# Designing a minibinder against CTD kinase subunit gamma

The target is the CID domain of CTD kinase subunit gamma from Schizosaccharomyces pombe. The site spans several helices and their adjoining loops, mixing nonpolar side chains with polar and charged ones.

Target sequence: DPFEGRMTFLQLLGKLNASQFSQIKPAQFAIKHLDLEEDLYSCIWEELESGSFNTRVNIMYFVDTLCEMCLKNGLTGGYLNMISRDICKLVQNVAPIGAAGAANAPEVRKVLQSLHEKKVIDDNQYKDAMATVEAHE

Starting binder, 88 residues: SRLSPREREALAERAALDVFAALPGLTLDELARDARQYATPEDEELNALLAEFARAGDREGKIQVLIRIFSQYAGGDEEPIKAFLREL

Here is the predicted structure of the unmutated complex.
């Protein structure tokens, strides 16, 4: 049920914090409900667009973890494609121009390096996304 | 899509370990500290297990407590959890 899936996932994403433990339940849900990938990905964006800047960086770390899990389990396409497609937009949301966004820039650079090392984003995507972060400087 | 519901459930159960797989150099003490950062005062069972971790006198005792934390919180088979923790 897409509506119930969305509501549940939004609640789980809302509990994300700096603890890696906080990522377990939303990660389990995302993998359990691969049939809802597009709906659940839209929930990630709902939290990014409405959340505090601290929430946004927590979501960015969750995205990195979700990509790791997809790669390890051979779950190509789906989340991986949507995340790589939108990487520059993610960066602009999590670390936008301004003092609060600039505070997130170091963490965003770490995630971009991680995603590039995993081959989730290619050299051109990495270069473009890093240029977006560097615009703060 | 290609995965059966049973296969999806098995992957979901393993996801708790996958969450930590990207963290280089993770130690047992760091994992417990992370769990404590997550725990709220109302999580009586988790807080009791974290207190047991703090009282554990050796590495094996710490591993046994962490197996219980992962099993109670995330579910899944204990053997993969044990194997993961022994490599930290």
């Amino acid at each position: 049920d897409p509506f119930e899936g969305r509501m549940t996932f939004l609640q789980l994403l809302g509990k994300l914090n700096a603890s890696q433990f906080s990522q377990i339940k939303p990660a389990q849900f995302a993998i359990k409900h691969l049939d809802l990938e597009e709906d659940l990905y839209s929930c990630i964006w709902e939290e990014l667009e409405s959340g505090s800047f601290n929430t946004r960086v927590n979501i960015m770390y969750f995205v990195d973890t979700l990509c790791e899990m997809c790669l390890k389990n051979g779950l190509t396409g789906g989340y991986l494609n949507m995340i790589s497609r939108d990487i520059c937009k993610l960066v602009q949301n999590v670390a936008p121009i301004g003092a609060a966004g600039a505070a997130n820039a170091p963490e965003v650079r770490k995630v971009l390096q991680s995603l590039h090392e995993k081959k989730v984003i290619d050299d051109n995507q990495y270069k473009d996304a890093m240029a977006t972060v560097e615009a703060h400087e | 899509s290609r995965l059966s519901p049973r296969e999806r459930e098995a992957l979901a159960e393993r996801a708790a370990l996958d969450v930590f797989a990207a963290l280089p150099g993770l130690t047992l003490d760091e994992l417990a500290r992370d769990a404590r950062q997550y725990a709220t005062p109302e999580d009586e069972e988790l807080n009791a297990l974290l207190a047991e971790f703090a009282r554990a006198g050796d590495r094996e005792g710490k591993i046994q407590v962490l197996i219980r934390i992962f099993s109670q919180y995330a579910g899944g088979d204990e053997e993969p959890i044990k194997a993961f923790l022994r490599e930290l």

Every structure and outcome here is computed; none is measured. Each variant is made from the current lead, the best design so far, and compared with it. All changes are in the binder.

## The binder's N-terminal region and helix 4

How does Leu3Trp/Ile69Val compare with the starting design?

Prediction: It scores above the start and becomes the current lead. In the binder's opening loop, Leu3 only grazes target Leu34 and Leu75, whereas the broader tryptophan rests against Leu75. In helix 4, the shorter Val69 gives up contact with target Phe21. Better nonpolar packing by Trp3 may explain the gain, but the two changes are not separated.

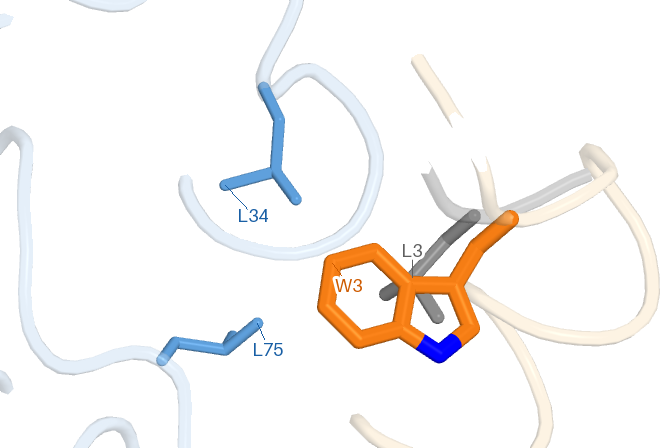
Leu3Trp beside target Leu34 and Leu75, with the old side chain gray, the new one orange and target residues blue. Dashes in these pictures mark polar contacts in a single prediction; only those that persist from model to model count as bonds in the text.

What does Ala74Phe do in helix 4?

Prediction: It is expected to help slightly, and is carried forward. Alanine offers only a backbone hydrogen bond to target Gln28. Phenylalanine keeps that bond and lies against target Phe21, Ile24, Lys25 and Gln28, probably covering surface that a methyl group cannot reach. Binder Val69 also comes into contact with target Phe21.

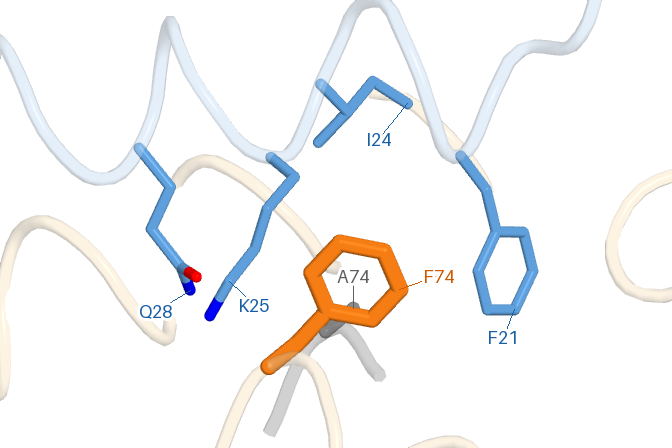
Ala74Phe with target Phe21, Ile24, Lys25 and Gln28.

## Helix 1 and the central interface

How does Arg8Met/Ala15Trp fare in helix 1?

Prediction: The variant scores below the current lead. Arg8 hydrogen-bonds to the backbone of target Lys32 and touches Lys32 and Leu34; methionine meets target Leu75 instead. Ala15 contacts only target Met69, while tryptophan also reaches Ile24, Thr65, Glu68 and Lys72. Binder Trp3, Leu11 and Ala12 each lose a contact, so the added bulk may displace the helix, though either change could be responsible.

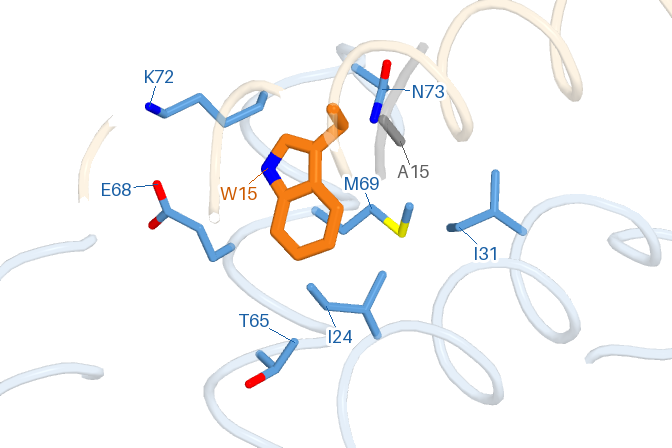
Ala15Trp among target Ile24, Ile31, Thr65, Glu68, Met69, Lys72 and Asn73.

What follows from Asp43Gln, in a binder loop?

Prediction: This variant is far less likely to bind, by the model. Asp43 forms a salt bridge with target Lys15, which neutral glutamine cannot reproduce. The binder can no longer be placed reliably, so its new contacts are unknown, but the charge pair plausibly helps anchor this lead.

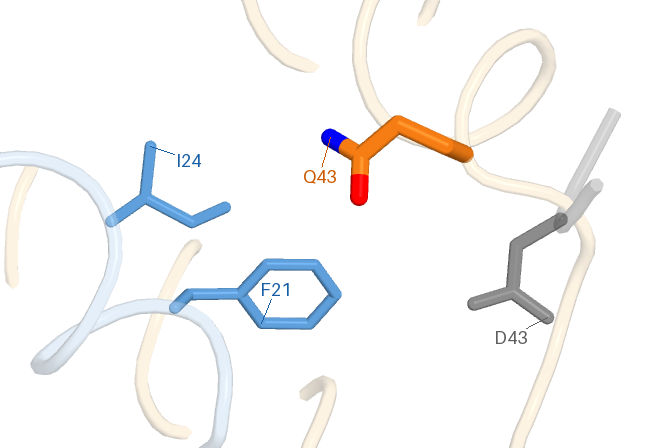
Asp43Gln, with the old binder laid onto the new pose and target Phe21 and Ile24 drawn.

Where does Arg8Glu/Phe74Asn rank?

Prediction: It scores far below the current lead. Glu8 loses the hydrogen bond to the backbone of target Lys32 and brings a negative charge near target Asp35. Asn74 adds a hydrogen bond to target Gln28 but surrenders all the ring's packing. That polar bond may be a poor substitute for buried surface, although this pair alone cannot apportion the loss.

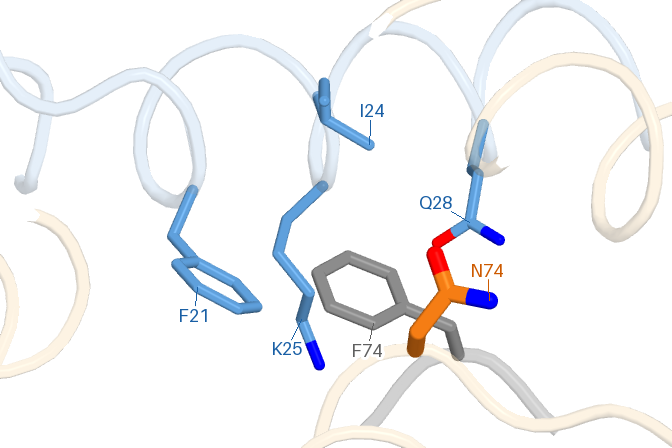
Phe74Asn with target Phe21, Ile24, Lys25 and Gln28.

What is the effect of Ala15Gln alone?

Prediction: It is expected to hurt greatly. Alanine sits against target Met69; with glutamine, no dependable arrangement of the complex emerges. Together with the tryptophan variant, this suggests that helix 1 needs a small side chain here to lie close to the target.

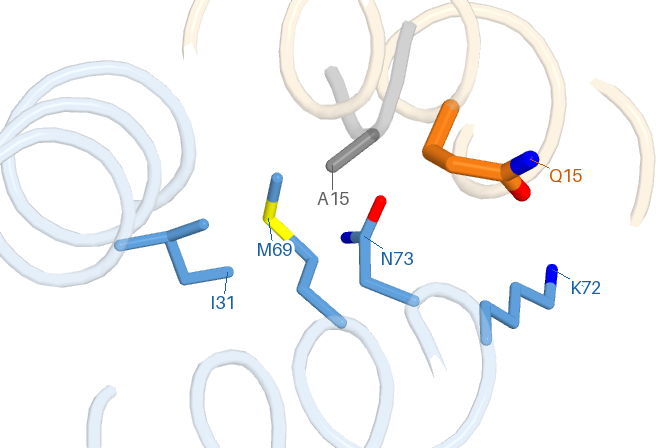
Ala15Gln near target Ile31, Met69, Lys72 and Asn73.

## Helices 2 and 4

Does Gln37Glu in helix 2 alter the outlook?

Prediction: It scores about level with the current lead and is not kept. Both residues hydrogen-bond through their backbone to target Asn17, and glutamate adds contact with target Ser19. A bond made by the backbone can survive a side-chain swap, which may explain the tolerance.

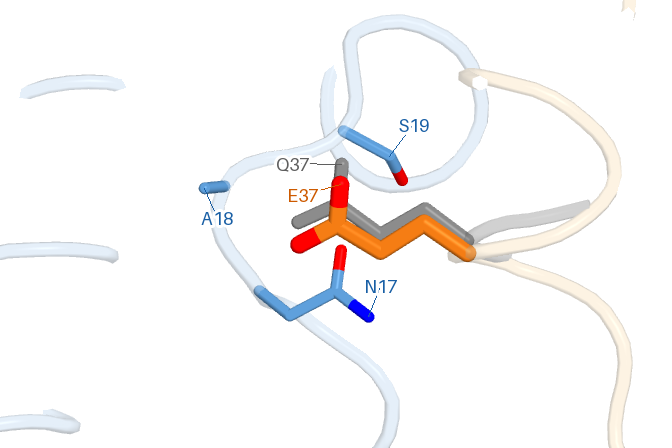
Gln37Glu beside target Asn17, Ala18 and Ser19.

How does helix 4 respond to Gly61Ala/Phe74Ala?

Prediction: By the model, the variant is less likely to bind. Position 61 has no lasting target contact with either residue. Ala74 retains the backbone bond to target Gln28 but loses the packing against Phe21, Ile24, Lys25 and Gln28. Since Ala74Phe alone scores slightly above its parent, removing the ring probably contributes.

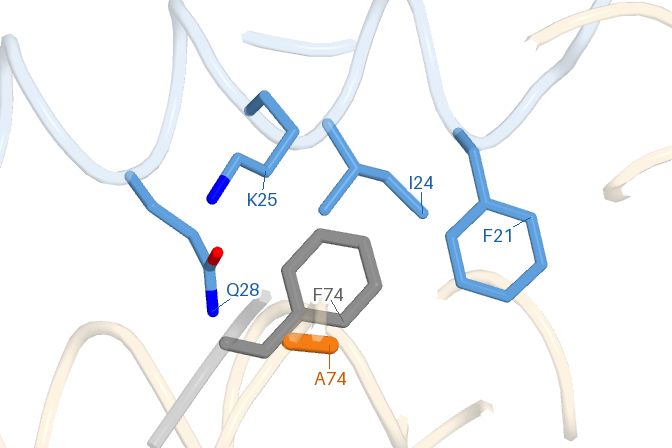
Phe74Ala with target Phe21, Ile24, Lys25 and Gln28.

What happens with Tyr73Glu, in the same helix?

Prediction: It is expected to help, and the variant becomes the current lead. Tyr73 makes only a backbone hydrogen bond to target Lys25. Glutamate preserves it, adds a salt bridge to that lysine and touches target Phe21. Charge complementarity is the likely benefit. Binder Tyr38 also gains contacts with target Lys15 and Lys25, while helix 1 loses some of its own.

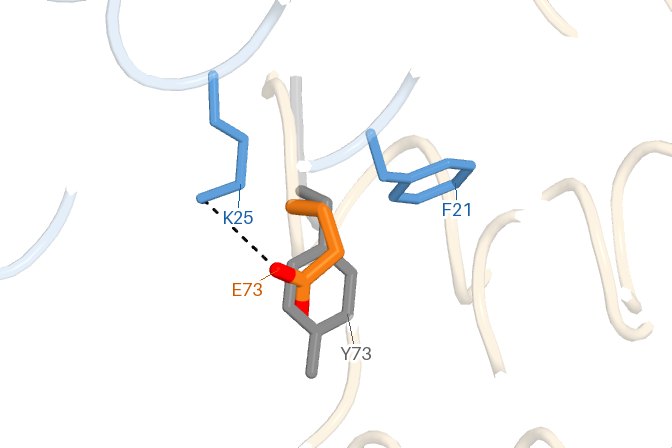
Tyr73Glu beside target Phe21 and Lys25.

## The charged edges

What does Thr40Trp do in the loop after helix 2?

Prediction: It scores below the current lead. Threonine scarcely reaches target Lys15, whereas tryptophan leans on both Leu12 and Lys15. However, that lysine loses its salt bridge to binder Asp43 and its contacts with binder Tyr38. The ring seems to displace interactions worth more than those it adds.

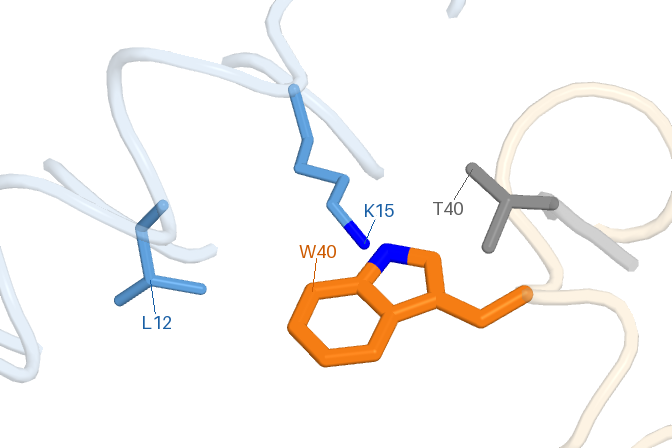
Thr40Trp with target Leu12 and Lys15.

How does Arg8Glu fare by itself?

Prediction: It is expected to make little difference, and arginine stays. In this lead, Arg8 only touches target Leu34; glutamate contacts target Lys32 instead and sits near the like-charged Asp35. This tolerance points toward Phe74Asn as the main cost in the earlier pair, although the lead has changed since then.

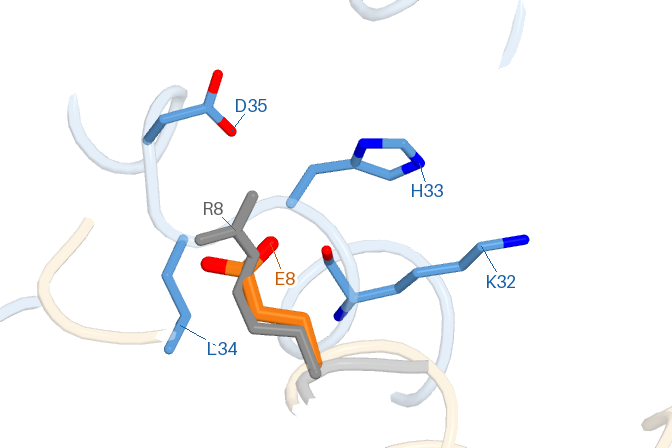
Arg8Glu near target Lys32, His33, Leu34 and Asp35.

## Around target Gln20, Phe21 and Ile24

What comes of Asp34Leu/Ala35Ile in helix 2?

Prediction: The variant is about as likely to bind, by the model, and is set aside. Asp34 hydrogen-bonds to the backbone of target Gln20 and Phe21; leucine loses those bonds and makes one from its own backbone to target Ser19. Ile35 touches target Phe21, as alanine does. The contacts do not explain why the lost bonds cost so little.

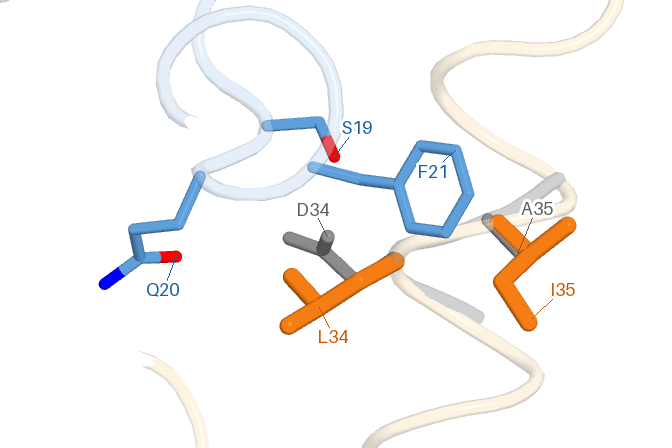
Asp34Leu/Ala35Ile with target Ser19, Gln20 and Phe21.

Where does Arg14Lys/Val19Gln, in helix 1, stand?

Prediction: It scores slightly above the current lead, and both changes carry forward. Arg14 has no stable target partner, and lysine merely brushes target Asn73. Gln19 keeps valine's contacts with target Ile24 and Met69 while reaching Glu68 with a hydrogen bond. Its longer, amide-tipped side chain is a plausible source of the gain, but neither change is tested alone.

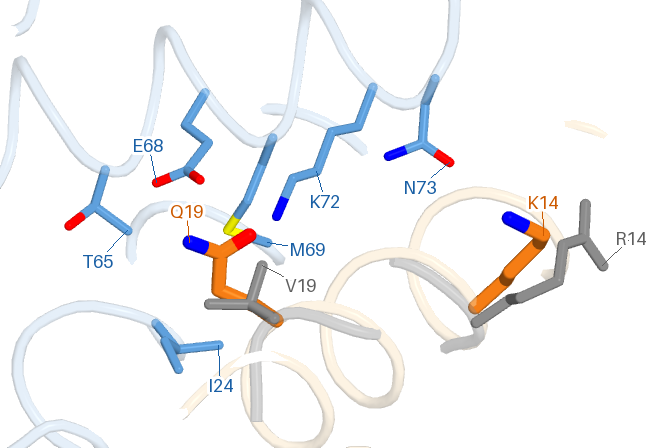
Arg14Lys/Val19Gln with target Ile24, Thr65, Glu68, Met69, Lys72 and Asn73.

What is the result of Leu23Arg/Val69Ile?

Prediction: It scores roughly the same, so the current lead stands. In the loop after helix 1, arginine replaces leucine's packing against target Gln20 with a hydrogen bond. In helix 4, valine and isoleucine both meet target Phe21. Each position keeps its partner, perhaps making these even trades.

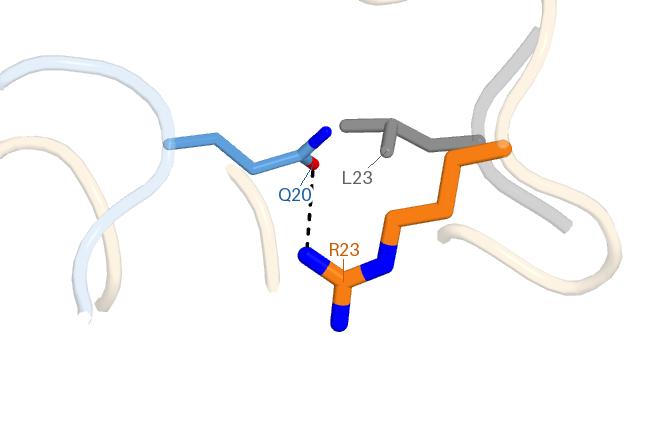
Leu23Arg beside target Gln20.

How does Phe20Leu/Thr40Asp compare?

Prediction: The pair is expected to hurt and is not adopted. In helix 1, Phe20 spans target Gln20, Phe21 and Ile24; the smaller leucine misses Gln20. In the loop, Asp40 turns a glancing contact with target Lys15 into a salt bridge. Binder Gln19 also loses its bond to target Glu68. The losses along helix 1 may outweigh the new charge pair, though the changes cannot be judged separately.

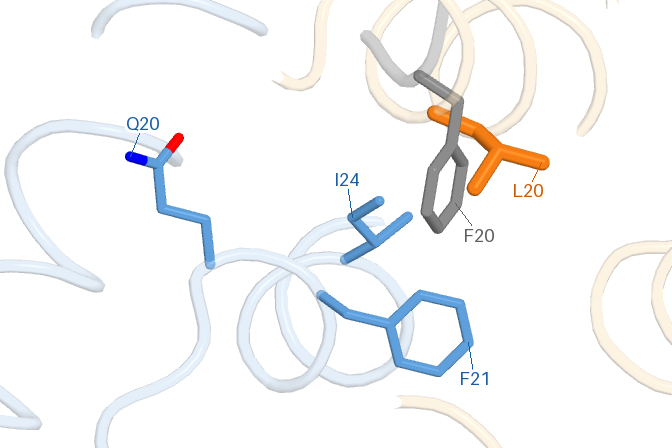
Phe20Leu with target Gln20, Phe21 and Ile24.

## The whole interface

The best design carries Leu3Trp/Arg14Lys/Val19Gln/Ile69Val/Tyr73Glu/Ala74Phe. It scores far above the start, and its interface is predicted with confidence.

Final sequence: SRWSPREREALAEKAALDQFAALPGLTLDELARDARQYATPEDEELNALLAEFARAGDREGKIQVLIRVFSQEFGGDEEPIKAFLREL

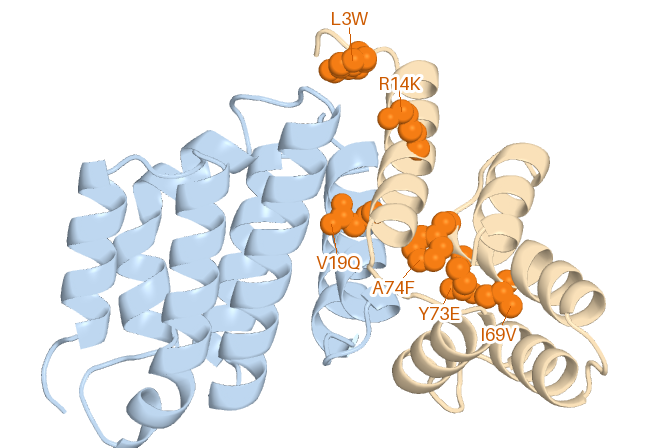
The final complex, with the target pale blue, the binder pale orange and side chains that differ from the start as orange spheres.

The predictions favor a largely nonpolar enclosure around target Phe21 and Ile24. Aromatic rings at binder positions 20, 38 and 74 line it, supported by Leu31, Ala35 and Val69; among the rings, only position 74 is tested alone. Beside this patch, they favor acidic side chains facing lysines: binder Asp43 with target Lys15, and binder Glu73 with target Lys25. Along helix 1, they favor a small residue at position 15 and, more tentatively, glutamine at 19 to reach target Glu68.

Binder positions 8, 23, 34, 35 and 37 appear more tolerant. The changes to avoid, by the model, are enlarging Ala15, neutralizing Asp43, removing the ring at 74 or possibly 20, and adding bulk at 40 that separates target Lys15 from its partners.